The target was gamma-glutamylcyclotransferase from Oppiidae.

Target sequence: MSANAKQLFYFCFGSNLWSKRMHINVKSAVKYGNGLLKDWTLTFSGLSRLWLGSTANIVPLKDSIVWGTVWTISDSELADLDIQEVGYRRIEINVLVGQEVVKCHTYVQKETYSELFDSGSASNTPSLAYKTVILKGAIEQNLPEDYIQFLKSFKDNGNLNCGPKDLDLTPIP

Starting nanobody, numbered sequentially along the chain: QLQLVESGGGLVQAGGSMRLSCAASRNFFINEMGWHRQAPGKQRELVAKILFGFIKYADSVKGRFTISRDNTKNTVYLQMNSLKVEDTAVYYCAARDQITGEWYWGQGTQVTVSS

Predicted starting complex, target first:
Amino acid sequence: MSANAKQLFYFCFGSNLWSKRMHINVKSAVKYGNGLLKDWTLTFSGLSRLWLGSTANIVPLKDSIVWGTVWTISDSELADLDIQEVGYRRIEINVLVGQEVVKCHTYVQKETYSELFDSGSASNTPSLAYKTVILKGAIEQNLPEDYIQFLKSFKDNGNLNCGPKDLDLTPIP
Amino acid sequence: QLQLVESGGGLVQAGGSMRLSCAASRNFFINEMGWHRQAPGKQRELVAKILFGFIKYADSVKGRFTISRDNTKNTVYLQMNSLKVEDTAVYYCAARDQITGEWYWGQGTQVTVSS
Repeated sequence: MSANAKQLFYFCFGSNLWSKRMHINVKSAVKYGNGLLKDWTLTFSGLSRLWLGSTANIVPLKDSIVWGTVWTISDSELADLDIQEVGYRRIEINVLVGQEVVKCHTYVQKETYSELFDSGSASNTPSLAYKTVILKGAIEQNLPEDYIQFLKSFKDNGNLNCGPKDLDLTPIP
Repeated sequence: QLQLVESGGGLVQAGGSMRLSCAASRNFFINEMGWHRQAPGKQRELVAKILFGFIKYADSVKGRFTISRDNTKNTVYLQMNSLKVEDTAVYYCAARDQITGEWYWGQGTQVTVSS
């Protein structure tokens, strides 16, 4: 173990919840724990050619929460994430892991929060494939059951033949 | 339509305990659930709420009241300990759908704390 190795915390709430997805681009990521982000809420917005639908975003919303997973990653792996997260900007946030407050990097879409929040139309839906990768991750990470039900309750656009080629995106029965 | 029915209120001596229940007409996995109260001549105020395991209490009840939910029974509870006369109020169960933003309210149950 190098004494000069710098480990960073990355909070994810979307496809990188699933370790198989996370490790496509960040092979050395290690789970630190599940995290609670206070005063933010999960939404879907934008349009991804890879996923054929909207992708996960978080926007500020007092008294709401987002569950996710905190990974430990290196400085060089953070640069790899920046490349993967096309259309997102990186920010720092405080995430509760158990009772510990952990400063984490995370990604939000570059669009304005007010536009994303006000655009809650049916056209802002994830693909079935994208919803599936999020659900597989949430289940794998043992996020709270009522949060998993919340994720399931989002409408999707039915698109399934999309996403990274090396993932099994068969919908969960 | 989600319907909420409170029970468990009544008269209790100061220093005593009481448990309120709120039965929901259907599953509420995705709802924020909470308890609010309104004392005579006062505005309705948040007492406690729970969302996806995250809990928030009003400062006046911290350490004395505990909110919990049982999704298998479609029920949310408020355990009230070390009750004070100032806790006398009508207590309302409330739910907020996290996708639609719709609010649902129960009819209320009276809690009276005597000295």

Every structure and change in binding described here was predicted by a computational model, and none was measured.

The first variant, Phe29Met + Gly101Arg, ranked better than the starting nanobody and became the parent sequence. In the CDR1 loop, Phe29 had rested against the target's Gln149, and methionine reached both that residue and Asp146. In CDR3, Gly101 had made no steady contact, whereas the long arginine side chain lay against the target's Leu61. Either substitution could have supplied the gain.

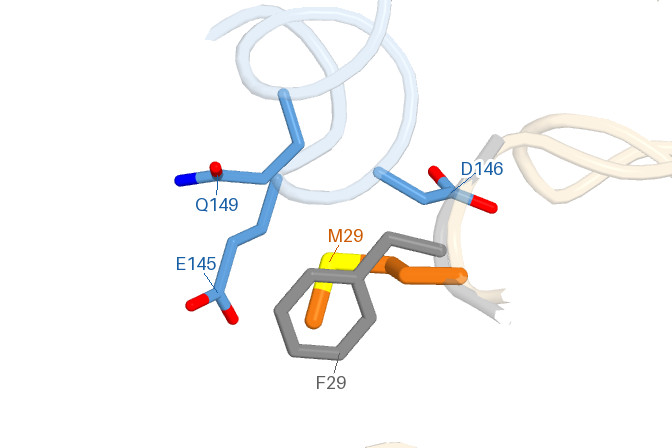
Phe29Met, with the old side chain in gray, the new one in orange, and target residues Glu145, Asp146 and Gln149 in blue. Each close-up shows one of several predicted models, with close polar atoms joined by dashes; some don't hold up in repeat predictions, and the text doesn't count them.

Phe52Leu + Ile99Val + Arg101Ile was predicted to diminish binding sharply. The variant could not be placed reliably on the target, leaving only the old contacts as clues. Phe52 in CDR2 had nestled among the target's Ile65, Asp146, Tyr147 and Phe150, while Ile99 only grazed the surface. Losing an aromatic ring from that largely hydrophobic patch was a plausible cause, as was losing the arginine beside target Leu61.

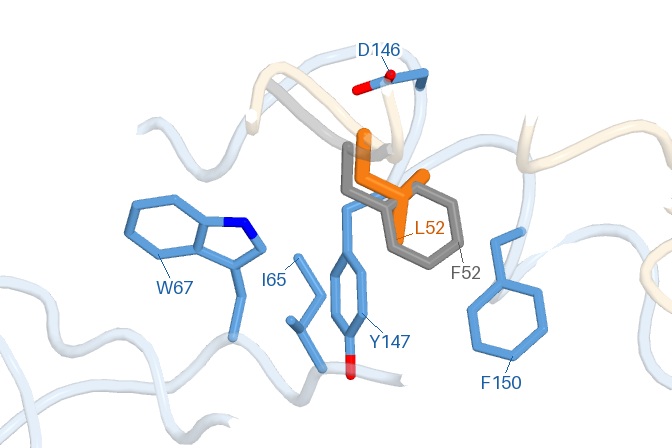
Phe52Leu overlaid on the parent's pose, with target residues Ile65, Trp67, Asp146, Tyr147 and Phe150.

Met29Arg + Glu32Ile was expected to be a stronger binder, and both substitutions were carried forward. Arg29 kept methionine's contacts and added a salt bridge to the target's Asp146. Glu32 had hardly met the target's Asp63, a like charge, but neutral isoleucine settled against it. Both changes seemed to suit an acidic surface. Elsewhere, the binder's Asn71 and Arg96 gained hydrogen bonds to target Asp146 and the Lys62 backbone, respectively.

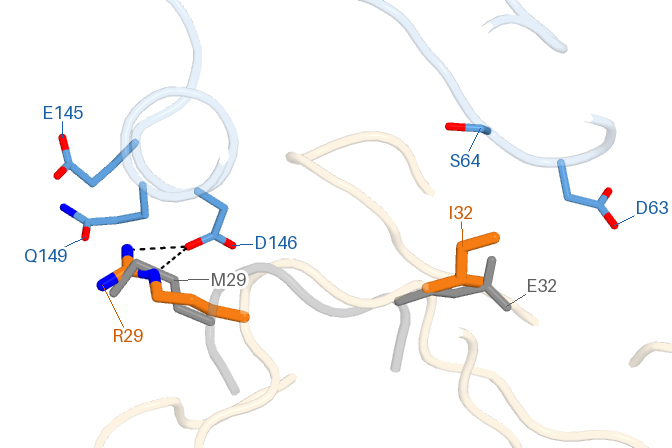
Met29Arg + Glu32Ile near target residues Asp63, Ser64, Asp146 and Gln149.

Arg29Lys + Ile32Leu ranked about the same as the parent sequence, which was retained. Lysine lost the salt bridge to the target's Asp146, and leucine only brushed its Asp63. New packing between the binder's Lys49 and that same Asp63 may have compensated, or the lost contacts may have been worth little.

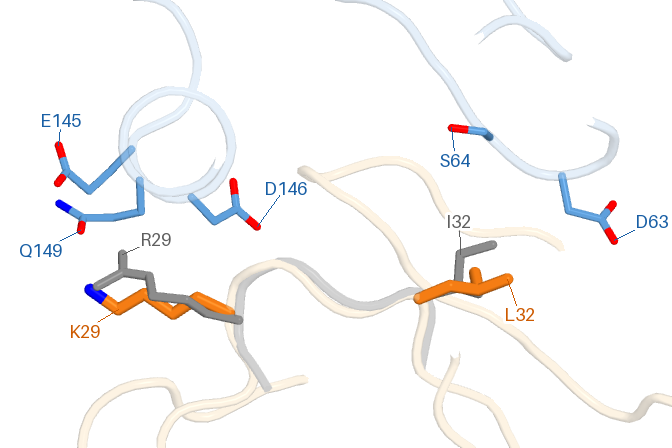
Arg29Lys + Ile32Leu near target residues Asp63, Ser64, Asp146 and Gln149.

Arg29Phe + Arg101Asn was predicted to destabilize the complex severely. No dependable binding arrangement emerged. The substitutions removed the arginines that had met the target's Asp146 and Leu61. However, the starting nanobody had formed a modelled interface with phenylalanine at 29 and no arginine at 101, so those contacts did not fully explain the size of the drop.

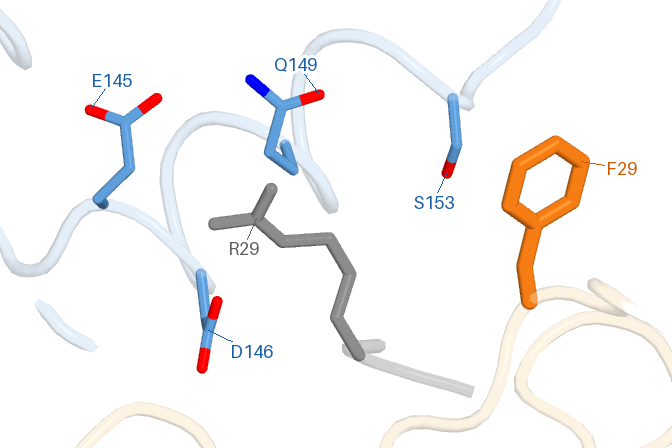
Arg29Phe overlaid on the parent's pose, with target residues Glu145, Asp146, Gln149 and Ser153.

Phe28Asp + Asn31Asp + Leu51Val was predicted to boost binding and became the new parent sequence. Neither Phe28 nor Asn31 had held a steady contact. Asp28 now skimmed the target's Ser153, and Asp31, a good hydrogen bond acceptor, bonded to its Ser64. The smaller Val51 preserved leucine's packing against target Ser64 and Ile65.

The effects also spread: the binder's Gln98 gained hydrogen bonds to target Thr41 and the Leu42 backbone, while Arg29 lost its packing and salt bridge. That bridge therefore appeared dispensable, though no single substitution could be credited with the gain.

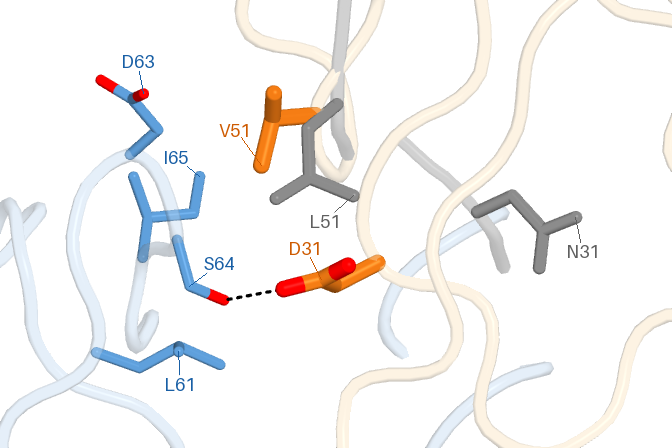
Leu51Val + Asn31Asp beside target residues Leu61, Asp63, Ser64 and Ile65.

With Phe54Tyr + Arg96Tyr, the nanobody ranked far worse, and its position on the target became uncertain. Phe54 had leaned on the target's Leu36 and Lys38. Arg96 had lain along target Leu61 while hydrogen bonding to the Lys62 backbone, a combination that a rigid tyrosine ring might struggle to reproduce.

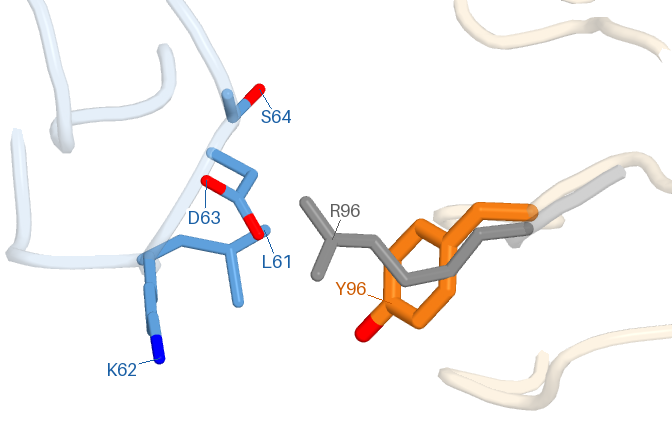
Arg96Tyr overlaid on the parent's pose, with target residues Leu61 through Ser64.

Asp28Glu + Lys49Arg + Arg96Leu was expected to be a weaker binder. Glu28 gave up a faint contact with target Ser153, while Arg49 kept lysine's salt bridge to target Asp63 and added packing. Leu96 still touched the target's Leu61, but its hydrocarbon side chain could not bond to the Lys62 backbone. The binder's Asp31 also lost its bond to target Ser64. These losses may have outweighed the contacts gained elsewhere.

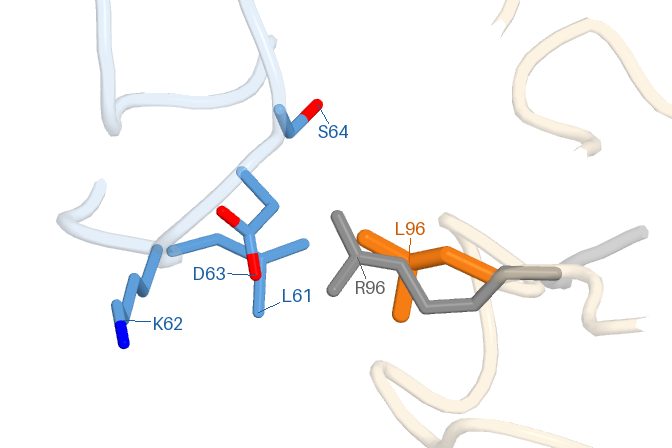
Arg96Leu beside target residues Leu61 through Ser64.

Phe54Tyr + Arg101Asn was predicted to diminish binding. Tyrosine preserved the ring's packing against the target's Leu36 and Lys38 and added a hydrogen bond to the latter. In the parent sequence, Arg101 both lay against target Leu61 and bonded to the Pro60 backbone, but the shorter asparagine scarcely reached Leu61 and lost the bond. The contacts pointed to position 101 as the likelier cost.

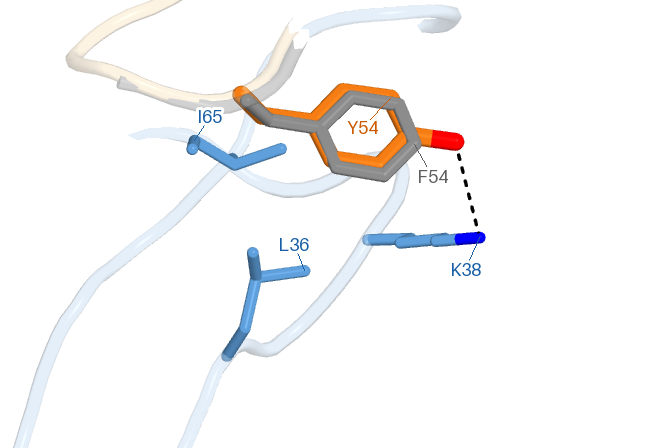
Phe54Tyr with target residues Leu36, Lys38 and Ile65.

Phe52Lys + Gly53Ile ranked far below the parent sequence and yielded no trustworthy placement. In the old arrangement, lysine would have brought a charge among the target's Ile65, Tyr147 and Phe150, where the phenyl ring had sat. Gly53 had lightly touched target Pro144 and Asp146, and there may have been no room for a branched side chain.

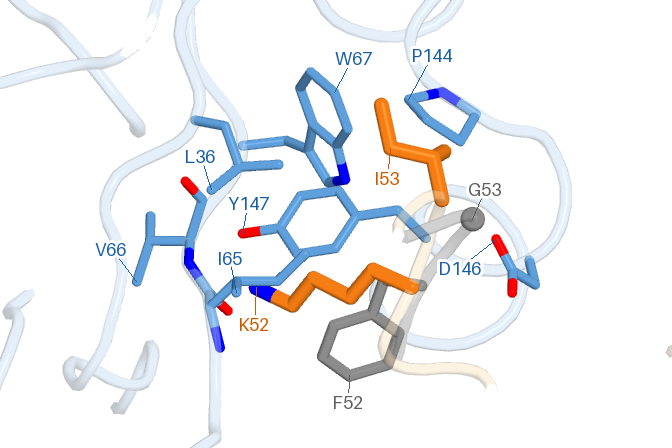
Phe52Lys + Gly53Ile overlaid on the parent's pose, with target residues including Ile65, Trp67, Pro144 and Tyr147.

Gly53Asn + Gln98Leu was expected to be a much weaker binder. Again the complex could not be modelled with confidence. Leucine might have mimicked Gln98's packing against the target's Phe150, but it lacked the amide for hydrogen bonding to target Thr41 and Leu42. Replacing Gly53 could also have crowded or strained CDR2.

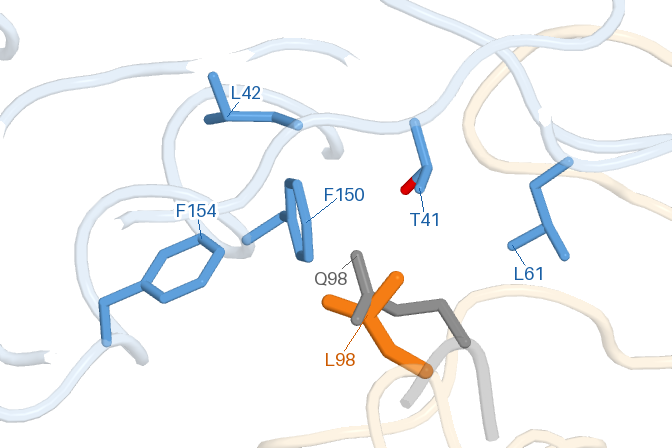
Gln98Leu among target residues Thr41, Leu42, Leu61, Phe150 and Phe154.

Asp31Glu + Arg101Ser was predicted to destabilize the complex greatly. Glutamate maintained the hydrogen bond to the target's Ser64, but serine lost the bond to its Pro60 backbone and most of the contact with Leu61. Other interactions slipped too, including the bond between binder Gln98 and target Thr41. Shortening residue 101 was again a suspect, although the longer acid at 31 may have shifted the fit.

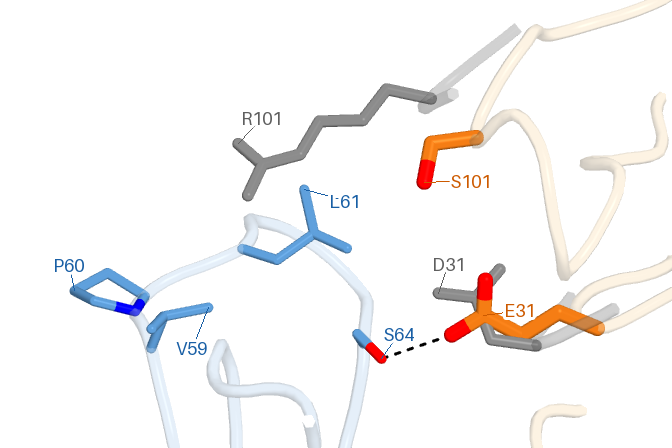
Asp31Glu + Arg101Ser with target residues Val59, Pro60, Leu61 and Ser64.

Asp28Phe + Val51Leu + Arg101Tyr ranked worse. The first two substitutions restored starting residues: Phe28 made no lasting contact, and Leu51 touched the same target residues as valine. Tyr101 covered the target's Leu61 without bonding to the Pro60 backbone, suggesting that bulk alone could not replace arginine. The binder's Asp31 also lost its hydrogen bond, so the cost may have been shared.

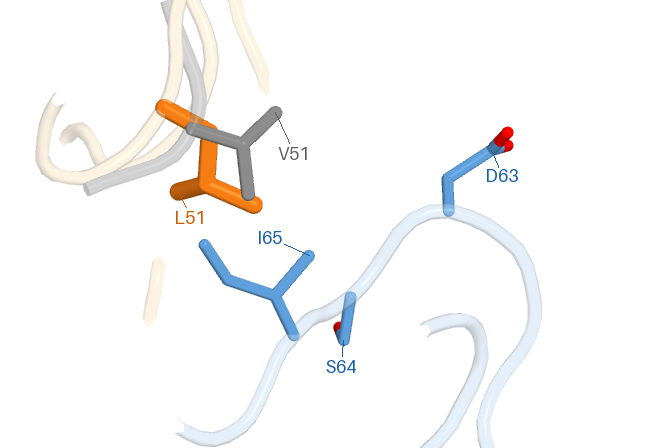
Val51Leu beside target residues Asp63, Ser64 and Ile65.

On its own, Ile50Arg left predicted binding essentially unchanged and was not kept. Arginine turned a glancing contact with the target's Asp146 into a salt bridge. Charged groups give up favorable interactions with water when they pair, which may have cancelled the benefit.

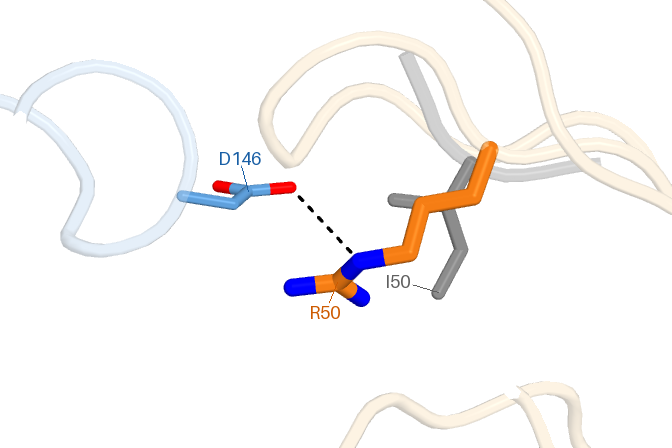
Ile50Arg next to target residue Asp146.

Ile99Pro was predicted to stabilize the complex and joined the parent sequence. Isoleucine by then had no steady contact with the target, and proline made none either. The gains appeared elsewhere: the binder's Arg29 settled against target Phe150 and Phe154, and its framework residue Arg69 formed a salt bridge with target Asp146. Proline restricts the backbone, so it may have held CDR3 in a shape that improved the overall fit.

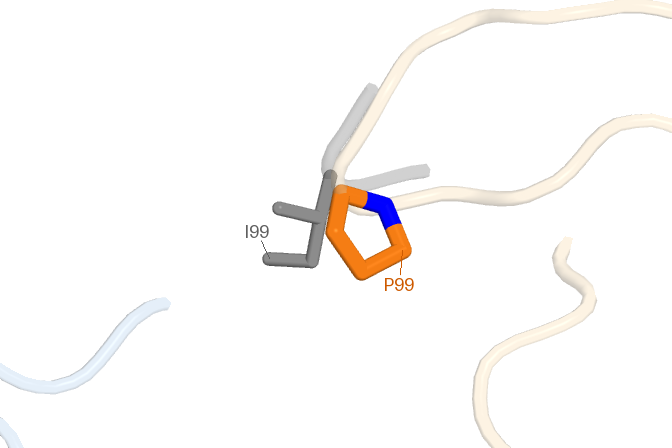
Ile99Pro, with no target residue near enough to be drawn.

Phe52Val + Gly53Ser was predicted to diminish binding substantially. Valine still touched the target's Ile65, Tyr147 and Phe150, but lost the backbone hydrogen bond that Phe52 had made to Trp67. Ser53 bonded to that tryptophan instead, while the binder's Arg29, Ile32 and Phe54 each lost some packing. Valine probably filled the hydrophobic patch less fully, though losing the glycine could also have mattered.

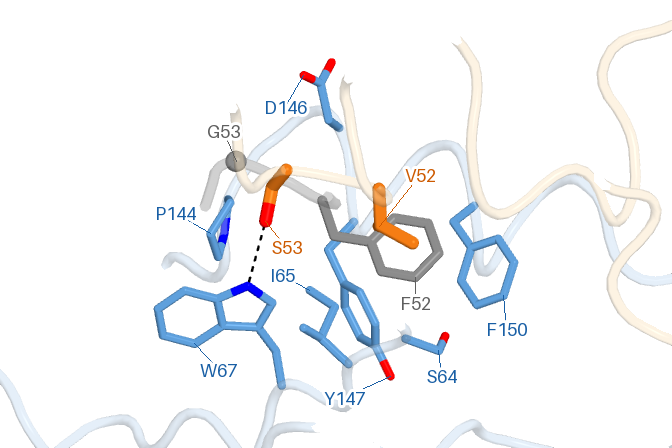
Phe52Val + Gly53Ser among target residues including Ile65, Trp67, Tyr147 and Phe150.

Ile30Leu + Asp97Gly ranked much worse. Neither position had a steady target contact before or after, so direct contacts offered no explanation. The binder's Arg69 did lose its salt bridge to target Asp146, and Gln98 its bond to the target's Leu42 backbone. One possibility was that glycine loosened CDR3 immediately beside Gln98.

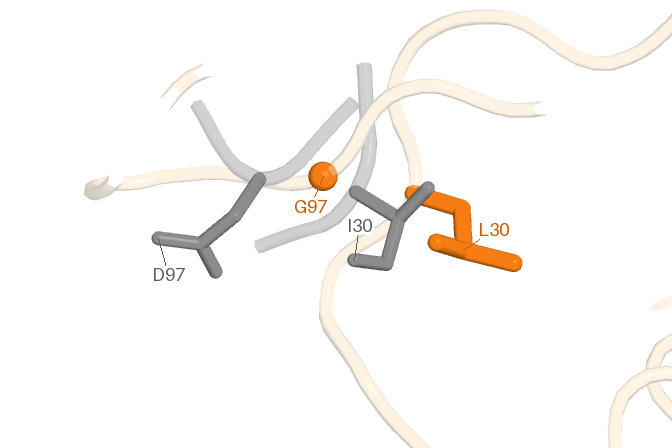
Ile30Leu + Asp97Gly, with no target residue near enough to be drawn.

The best design overall was the variant that introduced Ile99Pro. It ranked far better than the start, had a confidently predicted interface, and carried Phe28Asp + Phe29Arg + Asn31Asp + Glu32Ile + Leu51Val + Ile99Pro + Gly101Arg.

Final sequence: QLQLVESGGGLVQAGGSMRLSCAASRNDRIDIMGWHRQAPGKQRELVAKIVFGFIKYADSVKGRFTISRDNTKNTVYLQMNSLKVEDTAVYYCAARDQPTREWYWGQGTQVTVSS

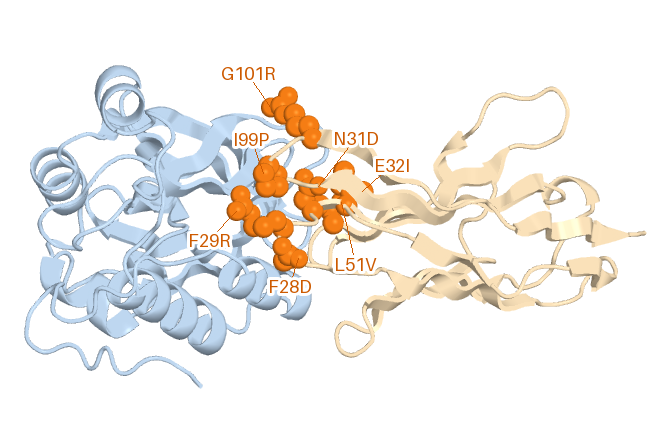
The final complex, with the target in pale blue, the binder in pale orange, and side chains that differ from the start as orange spheres.

The predictions favored a hydrophobic center in the binder's CDR2: Phe52 against the target's Ile65, Tyr147 and Phe150, flanked by a compact Val51 and Gly53, with an aromatic ring at 54 against target Leu36 and Lys38. In CDR3, they favored side chains that could pack and hydrogen bond at once. Arg96 and Arg101 lay against target Leu61 while bonding to the neighboring backbone, and Gln98 linked target Thr41, Leu42 and Phe150. Proline at 99 was the only substitution shown to help on its own, apparently indirectly.

Around that center, the preferred binder met the target's acidic Asp63 with a positive Lys49 and a neutral Ile32, its Ser64 with the acceptor Asp31, and its Asp146 with Arg69 and Asn71. Its long Arg29 side chain rested on target Phe150 and Phe154. An added salt bridge from position 50 brought no clear benefit. The changes to avoid, although each was tested only alongside others, were replacing the binder's Phe52 or Gly53, giving up the hydrogen bonding side chains at 96, 98 or 101, and pairing leucine at 30 with glycine at 97.